Target, malate dehydrogenase from Aspergillaceae (possibly a single domain): MTTAKQSRYYADPEKAKEFAAALLVKAGLESEDARSMAECLVLADVRGVDTHGLARLPQYLDRVSNGRVNARPSIKITDKTPVVAHLDGDNGFGFVVATRGMDEAIKRA

Starting design, a 92-residue minibinder: GDEEYERIRREAKETAREIVEESGDEEELEEVEEAIDKVVELARENGDPVFFIIVNNPGELMVAAALASRRSPLAALFAESDDAPSLFFFEQ

Backbone model:
């Protein structure tokens, strides 16, 4: 059972993140990816970008349960130049793939 | 110098174009190239080294980038969508 709609009026963003991350782990995501995605969803709500906030969580959970999204992508990174690389997301969630891409860019920068 | 940032811009765009030619999906390329331009200008304004990750999923193209002297404290996120999957990273 998902209750992502609570997030718009959540008084404690940390509790919202914990709840969303727990649901994502139960759906099959690794715990680090689930936390990253939960952070993104809560941040979107805090900033008023509600089309990508916690209210969308039930739809995201359906996508992974239906196999439309890979819960545990085998992400590959290939260097192209000293300052550019390619990341193959292996059909993971955009939040997860982008966060891993950002983390890698930070390491290499 | 300015020449290094122009090389970085060119290399990032060439990588994105190469990926699109292999995948055959051009729809997101213009948006990714615009994002590359914005990031290069921000890096140049701050004198920061920059690294680009050109990201693809089946049928989608995105870009992630980071400035060397700063953690990126913000990602503006666009969930995968049928219409316009794009990803922008913003600093604060």

The site combines a target strand and its flanking loops, from K80 to G92, with the neighbouring helix from G94 to R108. The binder's first strand pairs with the target strand through backbone hydrogen bonds. Its first helix lies over that strand, and its second strand meets the target helix. All structures and binding effects described here are computed, not measured.

## Mutant 1: N56->M

Binder N56, in the first strand, touches and hydrogen-bonds to target H86. The binder with N56->M is predicted to match the starting design, which is kept. Methionine loses the H86 contacts but retains backbone bonds to target L87 and G89, which may matter more.

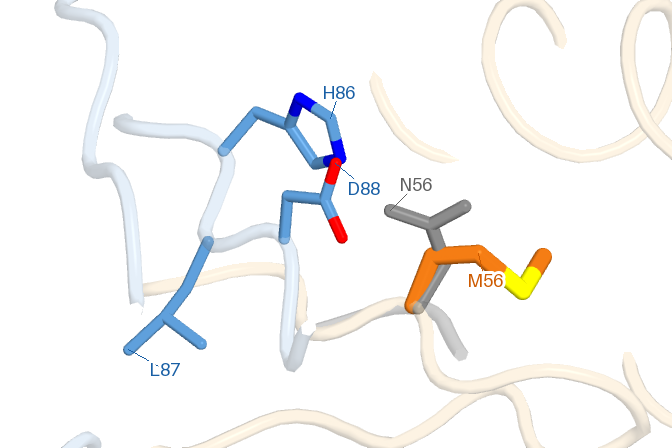
N56->M, with the old side chain gray, the new one orange, and target H86, L87 and D88 blue. Dashes in these pictures mark polar contacts in a single prediction; the discussion ignores those that don't recur across predictions.

## Mutant 2: F89->R

Binder F89, in a loop near the C-terminus, rests against target A98. Carrying F89->R, the binder improves in predicted binding and becomes the best design so far. Arginine makes no lasting target contact, but binder D82 now reaches target Y60 and R63, and binder P73 meets target I106. The benefit may be indirect, through a repositioned loop.

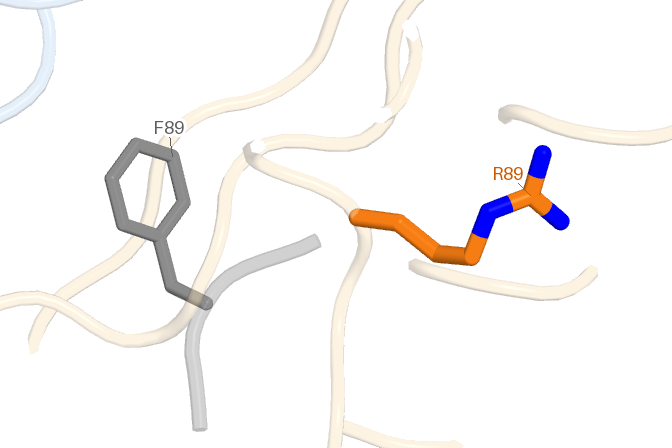
F89->R, with the old binder overlaid on the new pose and no target residue near enough to draw.

## Mutant 3: A66->M

Binder A66, in the second strand, sits against target A105 and I106. After A66->M, the modelled complex holds about as well as before, and alanine is kept. Methionine touches the same pair, while binder A64 and P73 lose target M102, so the extra bulk seems only to redistribute contacts.

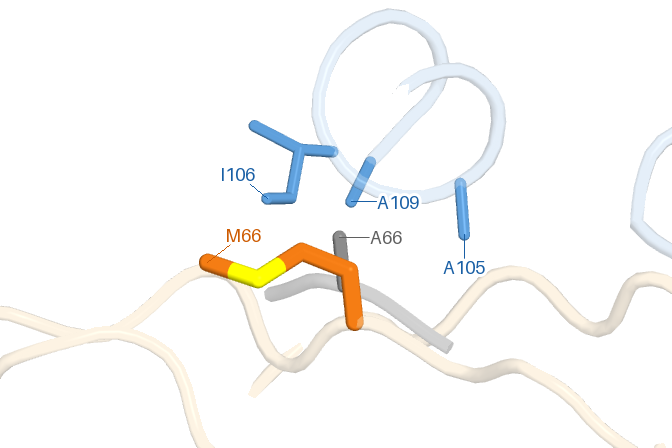
A66->M beside target A105, I106 and A109.

## Mutant 4: E60->R

Binder E60, in the second strand, grazes target G94. Engineered into the best design so far, E60->R preserves predicted binding and is not carried forward. Arginine finds no steady partner, which may explain why reversing the charge matters little.

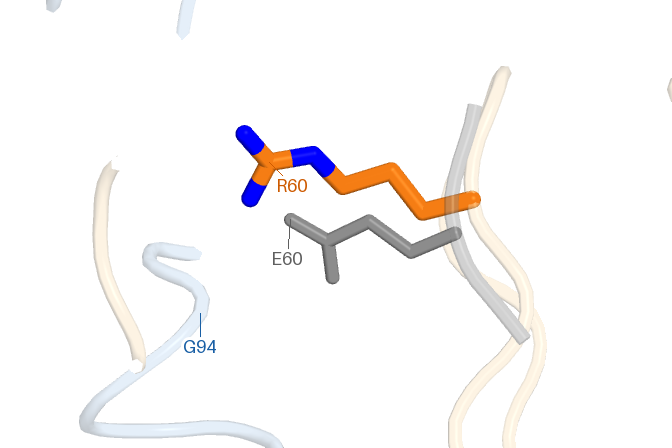
E60->R beside target G94.

## Mutant 5: A12->L

Binder A12, in the first helix, just reaches target V84. A12->L gives a far poorer predicted binder than the best design so far and is dropped. Leucine presses on V84, while binder T15 loses that contact and binder A64 loses target G101 and M102. The larger side chain probably acts as a wedge, shifting the binder.

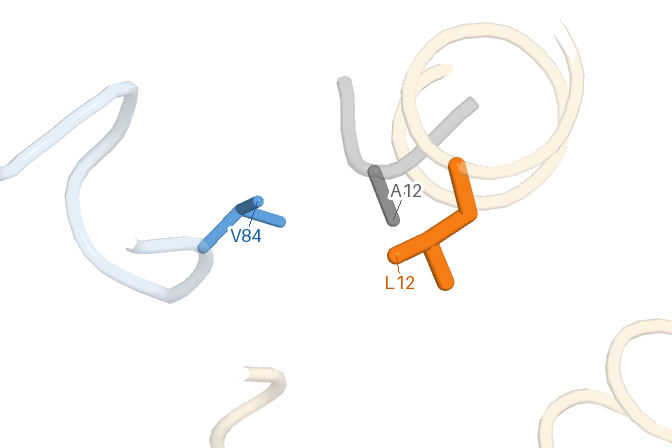
A12->L beside target V84.

## Mutant 6: N56->E/P73->A

Binder N56 bonds to target H86, and the binder's loop residue P73 lies against target M102 and I106. With N56->E/P73->A, the computed hold on the target is about the same, and neither mutation is kept. Glutamate preserves the H86 bond and strand pairing. Alanine loses the proline's contacts and binder D82 loses contacts with target Y60 and R63, suggesting that these are dispensable here.

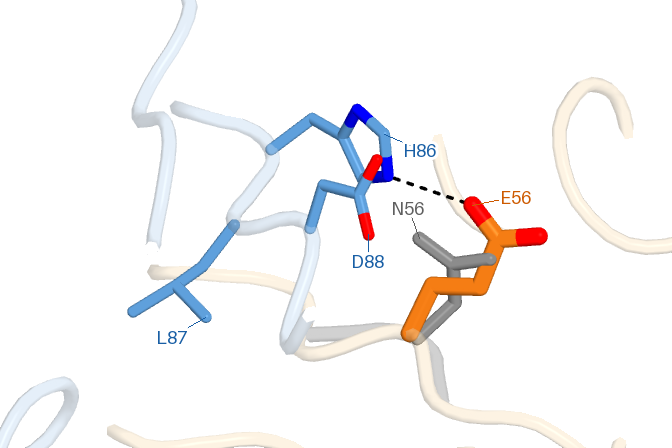
N56->E beside target H86, L87 and D88.

## Mutant 7: I19->S

Binder I19, in the first helix, leans on target H86. The binder with I19->S is expected to match the best design so far, so isoleucine stays. Serine hydrogen-bonds to H86 while binder N56 stops doing so, plausibly an even trade.

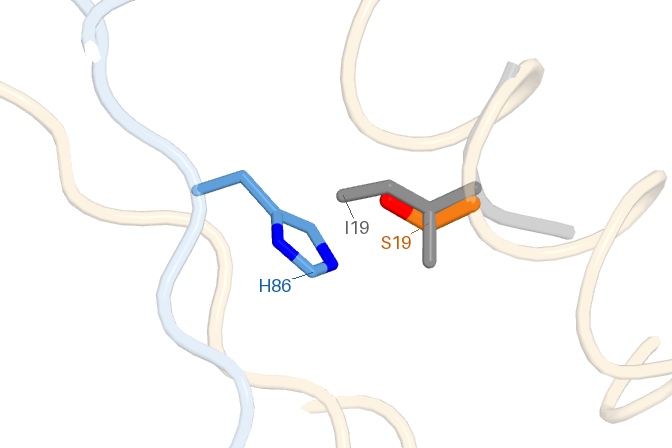
I19->S beside target H86.

## Mutant 8: F51->I/A66->G

Binder F51, in the first strand, bridges target V83, V84 and A85 to R108 and A109, while binder A66 touches target A105 and I106. Carrying F51->I/A66->G, the binder is essentially unchanged in predicted binding, and the pair is set aside. Isoleucine retains target V83, R108 and A109, and glycine only brushes A105 and A109. A smaller hydrophobic bridge apparently suffices.

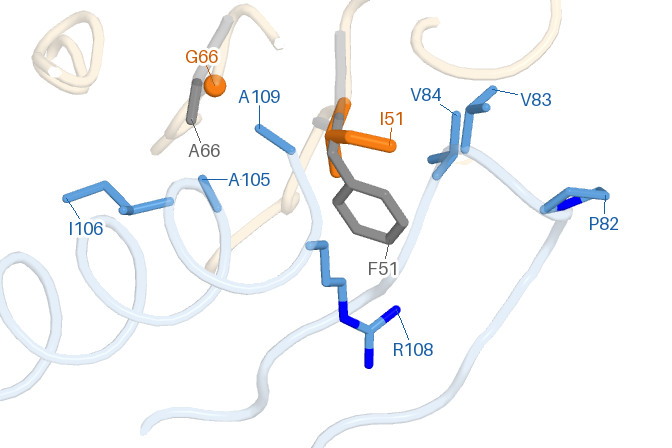
F51->I/A66->G beside target P82, V83, V84, A105, I106, R108 and A109.

## Mutant 9: F51->Y/D83->A

Binder F51 spans the target strand and helix end, while the binder's loop residue D83 touches target Y60 and makes backbone bonds to G94 and F95. After F51->Y/D83->A, the modelled complex is about as stable as before, and neither mutation is adopted. Tyrosine keeps the ring's contacts and adds a hydrogen bond to target R108, whereas alanine only touches F95. Gain and loss may cancel, or both may be small.

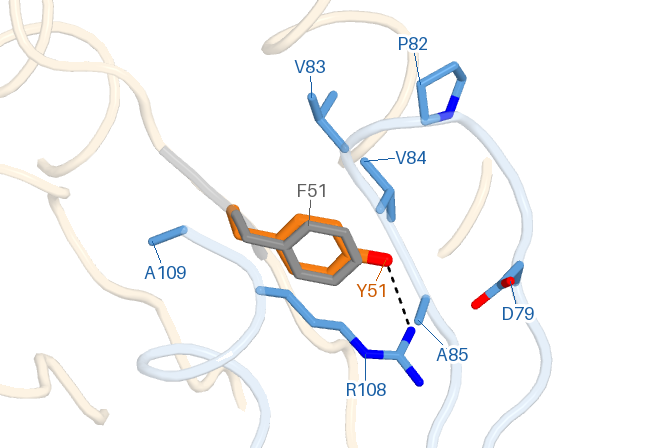
F51->Y with nearby target residues including V83, V84, A85, R108 and A109.

## Mutant 10: N57->T

Binder N57, ending the first strand, touches target G89 and N91 and bonds to the backbone of N91 and G92. Introduced into the best design so far, N57->T preserves computed binding and is not retained. Threonine keeps those bonds and packs against target V97 instead, so another small polar residue seems able to serve.

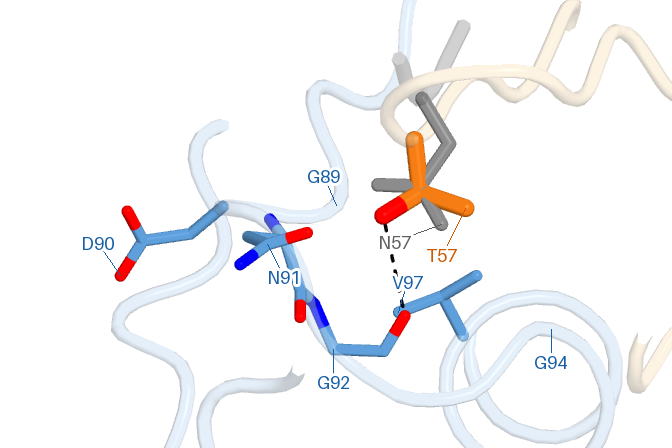
N57->T beside target G89, D90, N91, G92, G94 and V97.

## Mutant 11: F52->R/P58->H

Binder F52, in the first strand, covers target V84 and pairs with the backbone of V83 and A85. Binder P58, in the following loop, touches target N91. F52->R/P58->H gives a far poorer predicted binder than the best design so far and is discarded. No reliable bound arrangement emerges, so contacts cannot explain the loss. A charge over the valine or a loosened turn could each contribute.

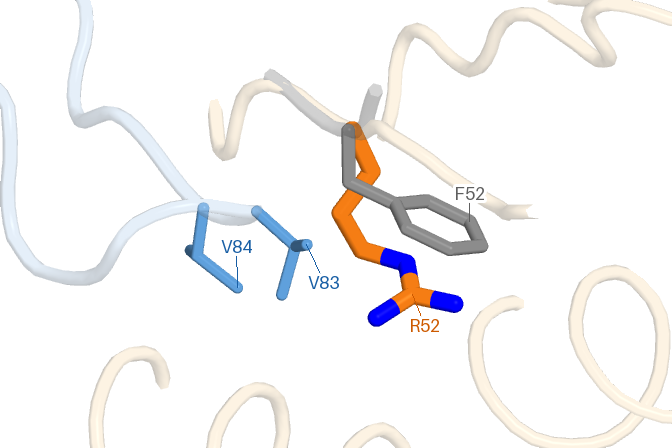
F52->R beside target V83 and V84.

## Mutant 12: E11->H/A64->D

Binder E11, in the first helix, hydrogen-bonds to target T81, and binder A64, in the second strand, fits against target G101 and M102. With E11->H/A64->D, the predicted hold loosens, and the pair is dropped. Histidine touches T81 without the bond. Aspartate meets target A98, G101 and M102, bonding to the M102 backbone. The cost may come from the lost T81 bond, a charge on a nonpolar surface, or both.

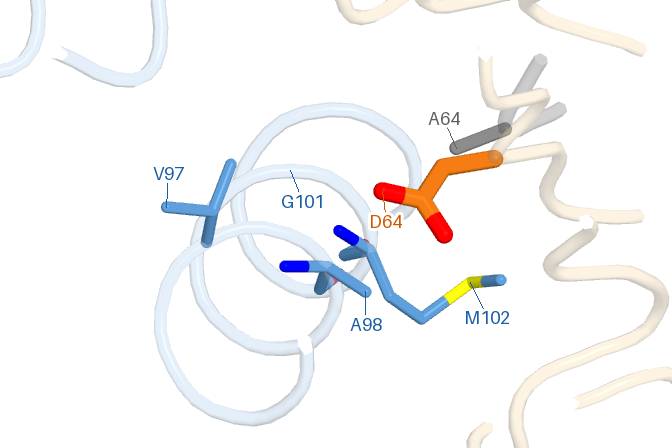
A64->D beside target V97, A98, G101 and M102.

## Mutant 13: I19->V

Binder I19 contacts target H86. The binder with I19->V is predicted to equal the best design so far, which stands. Valine still reaches H86, so isoleucine's extra carbon appears unnecessary.

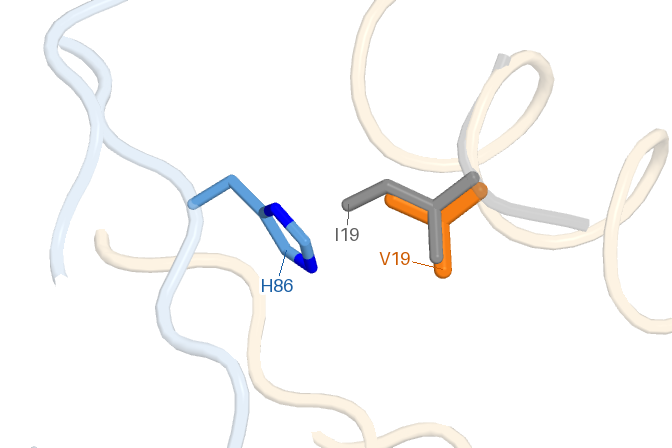
I19->V beside target H86.

## Mutant 14: V55->I/E60->Q

Binder V55, in the first strand, rests on target L87, and binder E60 skims target G94. Carrying V55->I/E60->Q, the binder improves in computed binding, and both mutations join F89->R in the best design so far. Each residue keeps its partner, so the contacts offer no clear explanation. Isoleucine may fill the hydrophobic space by L87 better, and neutral glutamine may suit the interface edge, but neither is tested alone.

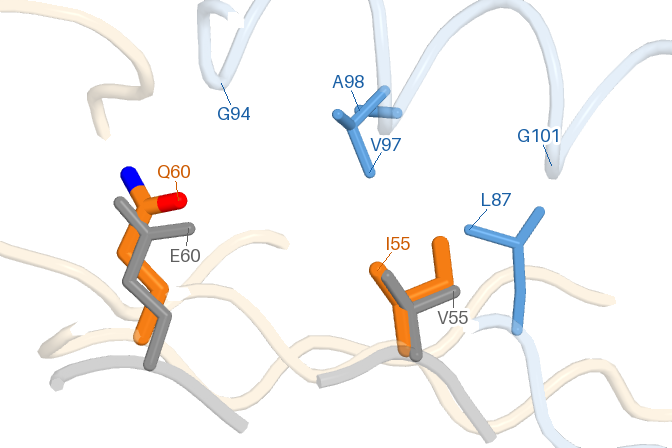
V55->I/E60->Q beside target L87, G94, V97, A98 and G101.

## Mutant 15: E91->D

Binder E91, in the tail, has only a glancing contact with target M102. After E91->D, the modelled complex remains about as strong, and glutamate is kept. The shorter aspartate has no steady contact, consistent with a peripheral position.

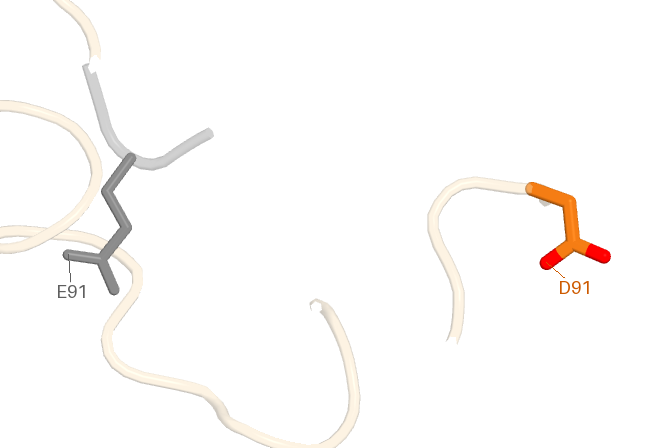
E91->D, with the old binder overlaid on the new pose and no target residue near enough to draw.

## Mutant 16: D83->P

Binder D83 touches target Y60 and bonds to the backbone of G94 and F95. Built into the best design so far, D83->P preserves predicted binding and is left out. Proline, which lacks a backbone NH, loses these contacts, and binder D82 loses its salt bridge to target R56. This stretch of loop probably contributes less than its contacts suggest.

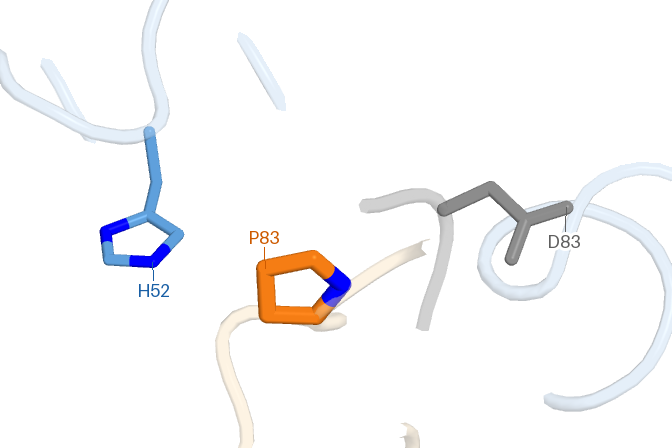
D83->P near target H52, with the old binder overlaid on the new pose.

## Mutant 17: N56->D/L67->I

Binder N56 bonds to target H86, and binder L67, in the second strand, grazes target A109. N56->D/L67->I gives a binder expected to be on par with the best design so far, and neither mutation is kept. Aspartate reproduces the asparagine's contacts, while isoleucine makes no lasting one. Position 56 probably tolerates change because every variant tried keeps the backbone pairing.

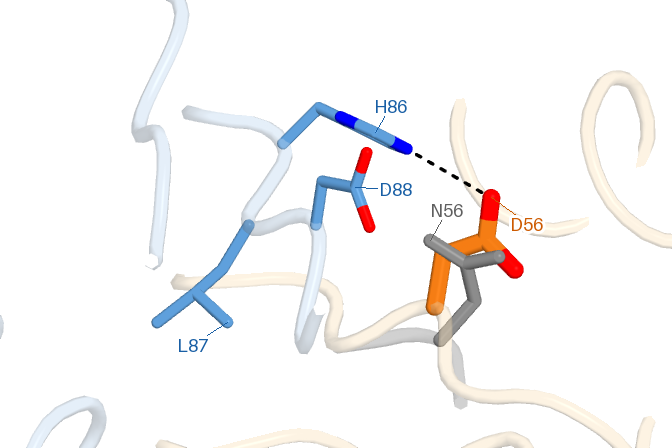
N56->D beside target H86, L87 and D88.

## What the predictions favor

The best design overall carries V55->I/E60->Q/F89->R. It is predicted to bind better than the start, with a confidently modelled interface.

Final sequence: GDEEYERIRREAKETAREIVEESGDEEELEEVEEAIDKVVELARENGDPVFFIIINNPGQLMVAAALASRRSPLAALFAESDDAPSLFRFEQ

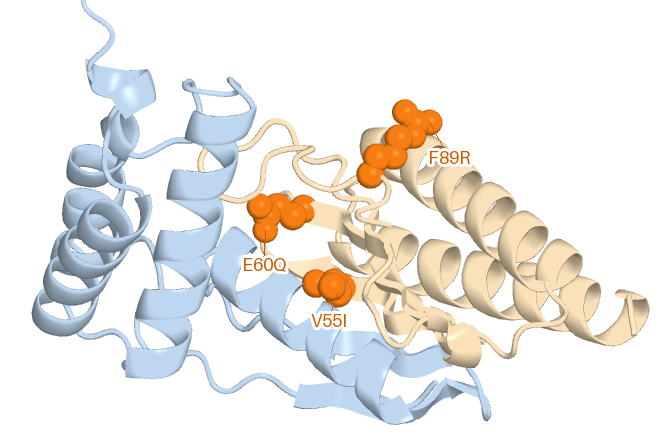
The final complex, with the target pale blue, the binder pale orange, and side chains that differ from the start as orange spheres.

The predictions favor a binder strand whose positions 52, 54 and 56 pair with the target backbone from V83 to G89. Hydrophobic side chains surround this pairing: binder 51 between target V83 and A109, binder 52 on target V84, and binder 53 and 55 on target L87. A small polar residue at binder 57 suits the target backbone at N91 and G92.

On the binder, I55 and Q60 are favored as a pair, and arginine is favored over phenylalanine at 89. Positions 19, 56, 66, 83 and 91 tolerate the replacements tried. The predictions argue strongly against bulk at 12, where alanine fits beside target V84. They also disfavor F52->R/P58->H and, less severely, E11->H/A64->D. Since neither pair is separated, the cautious choice is to keep binder E11 and P58, a hydrophobic ring at 52, and a small, uncharged side chain at 64.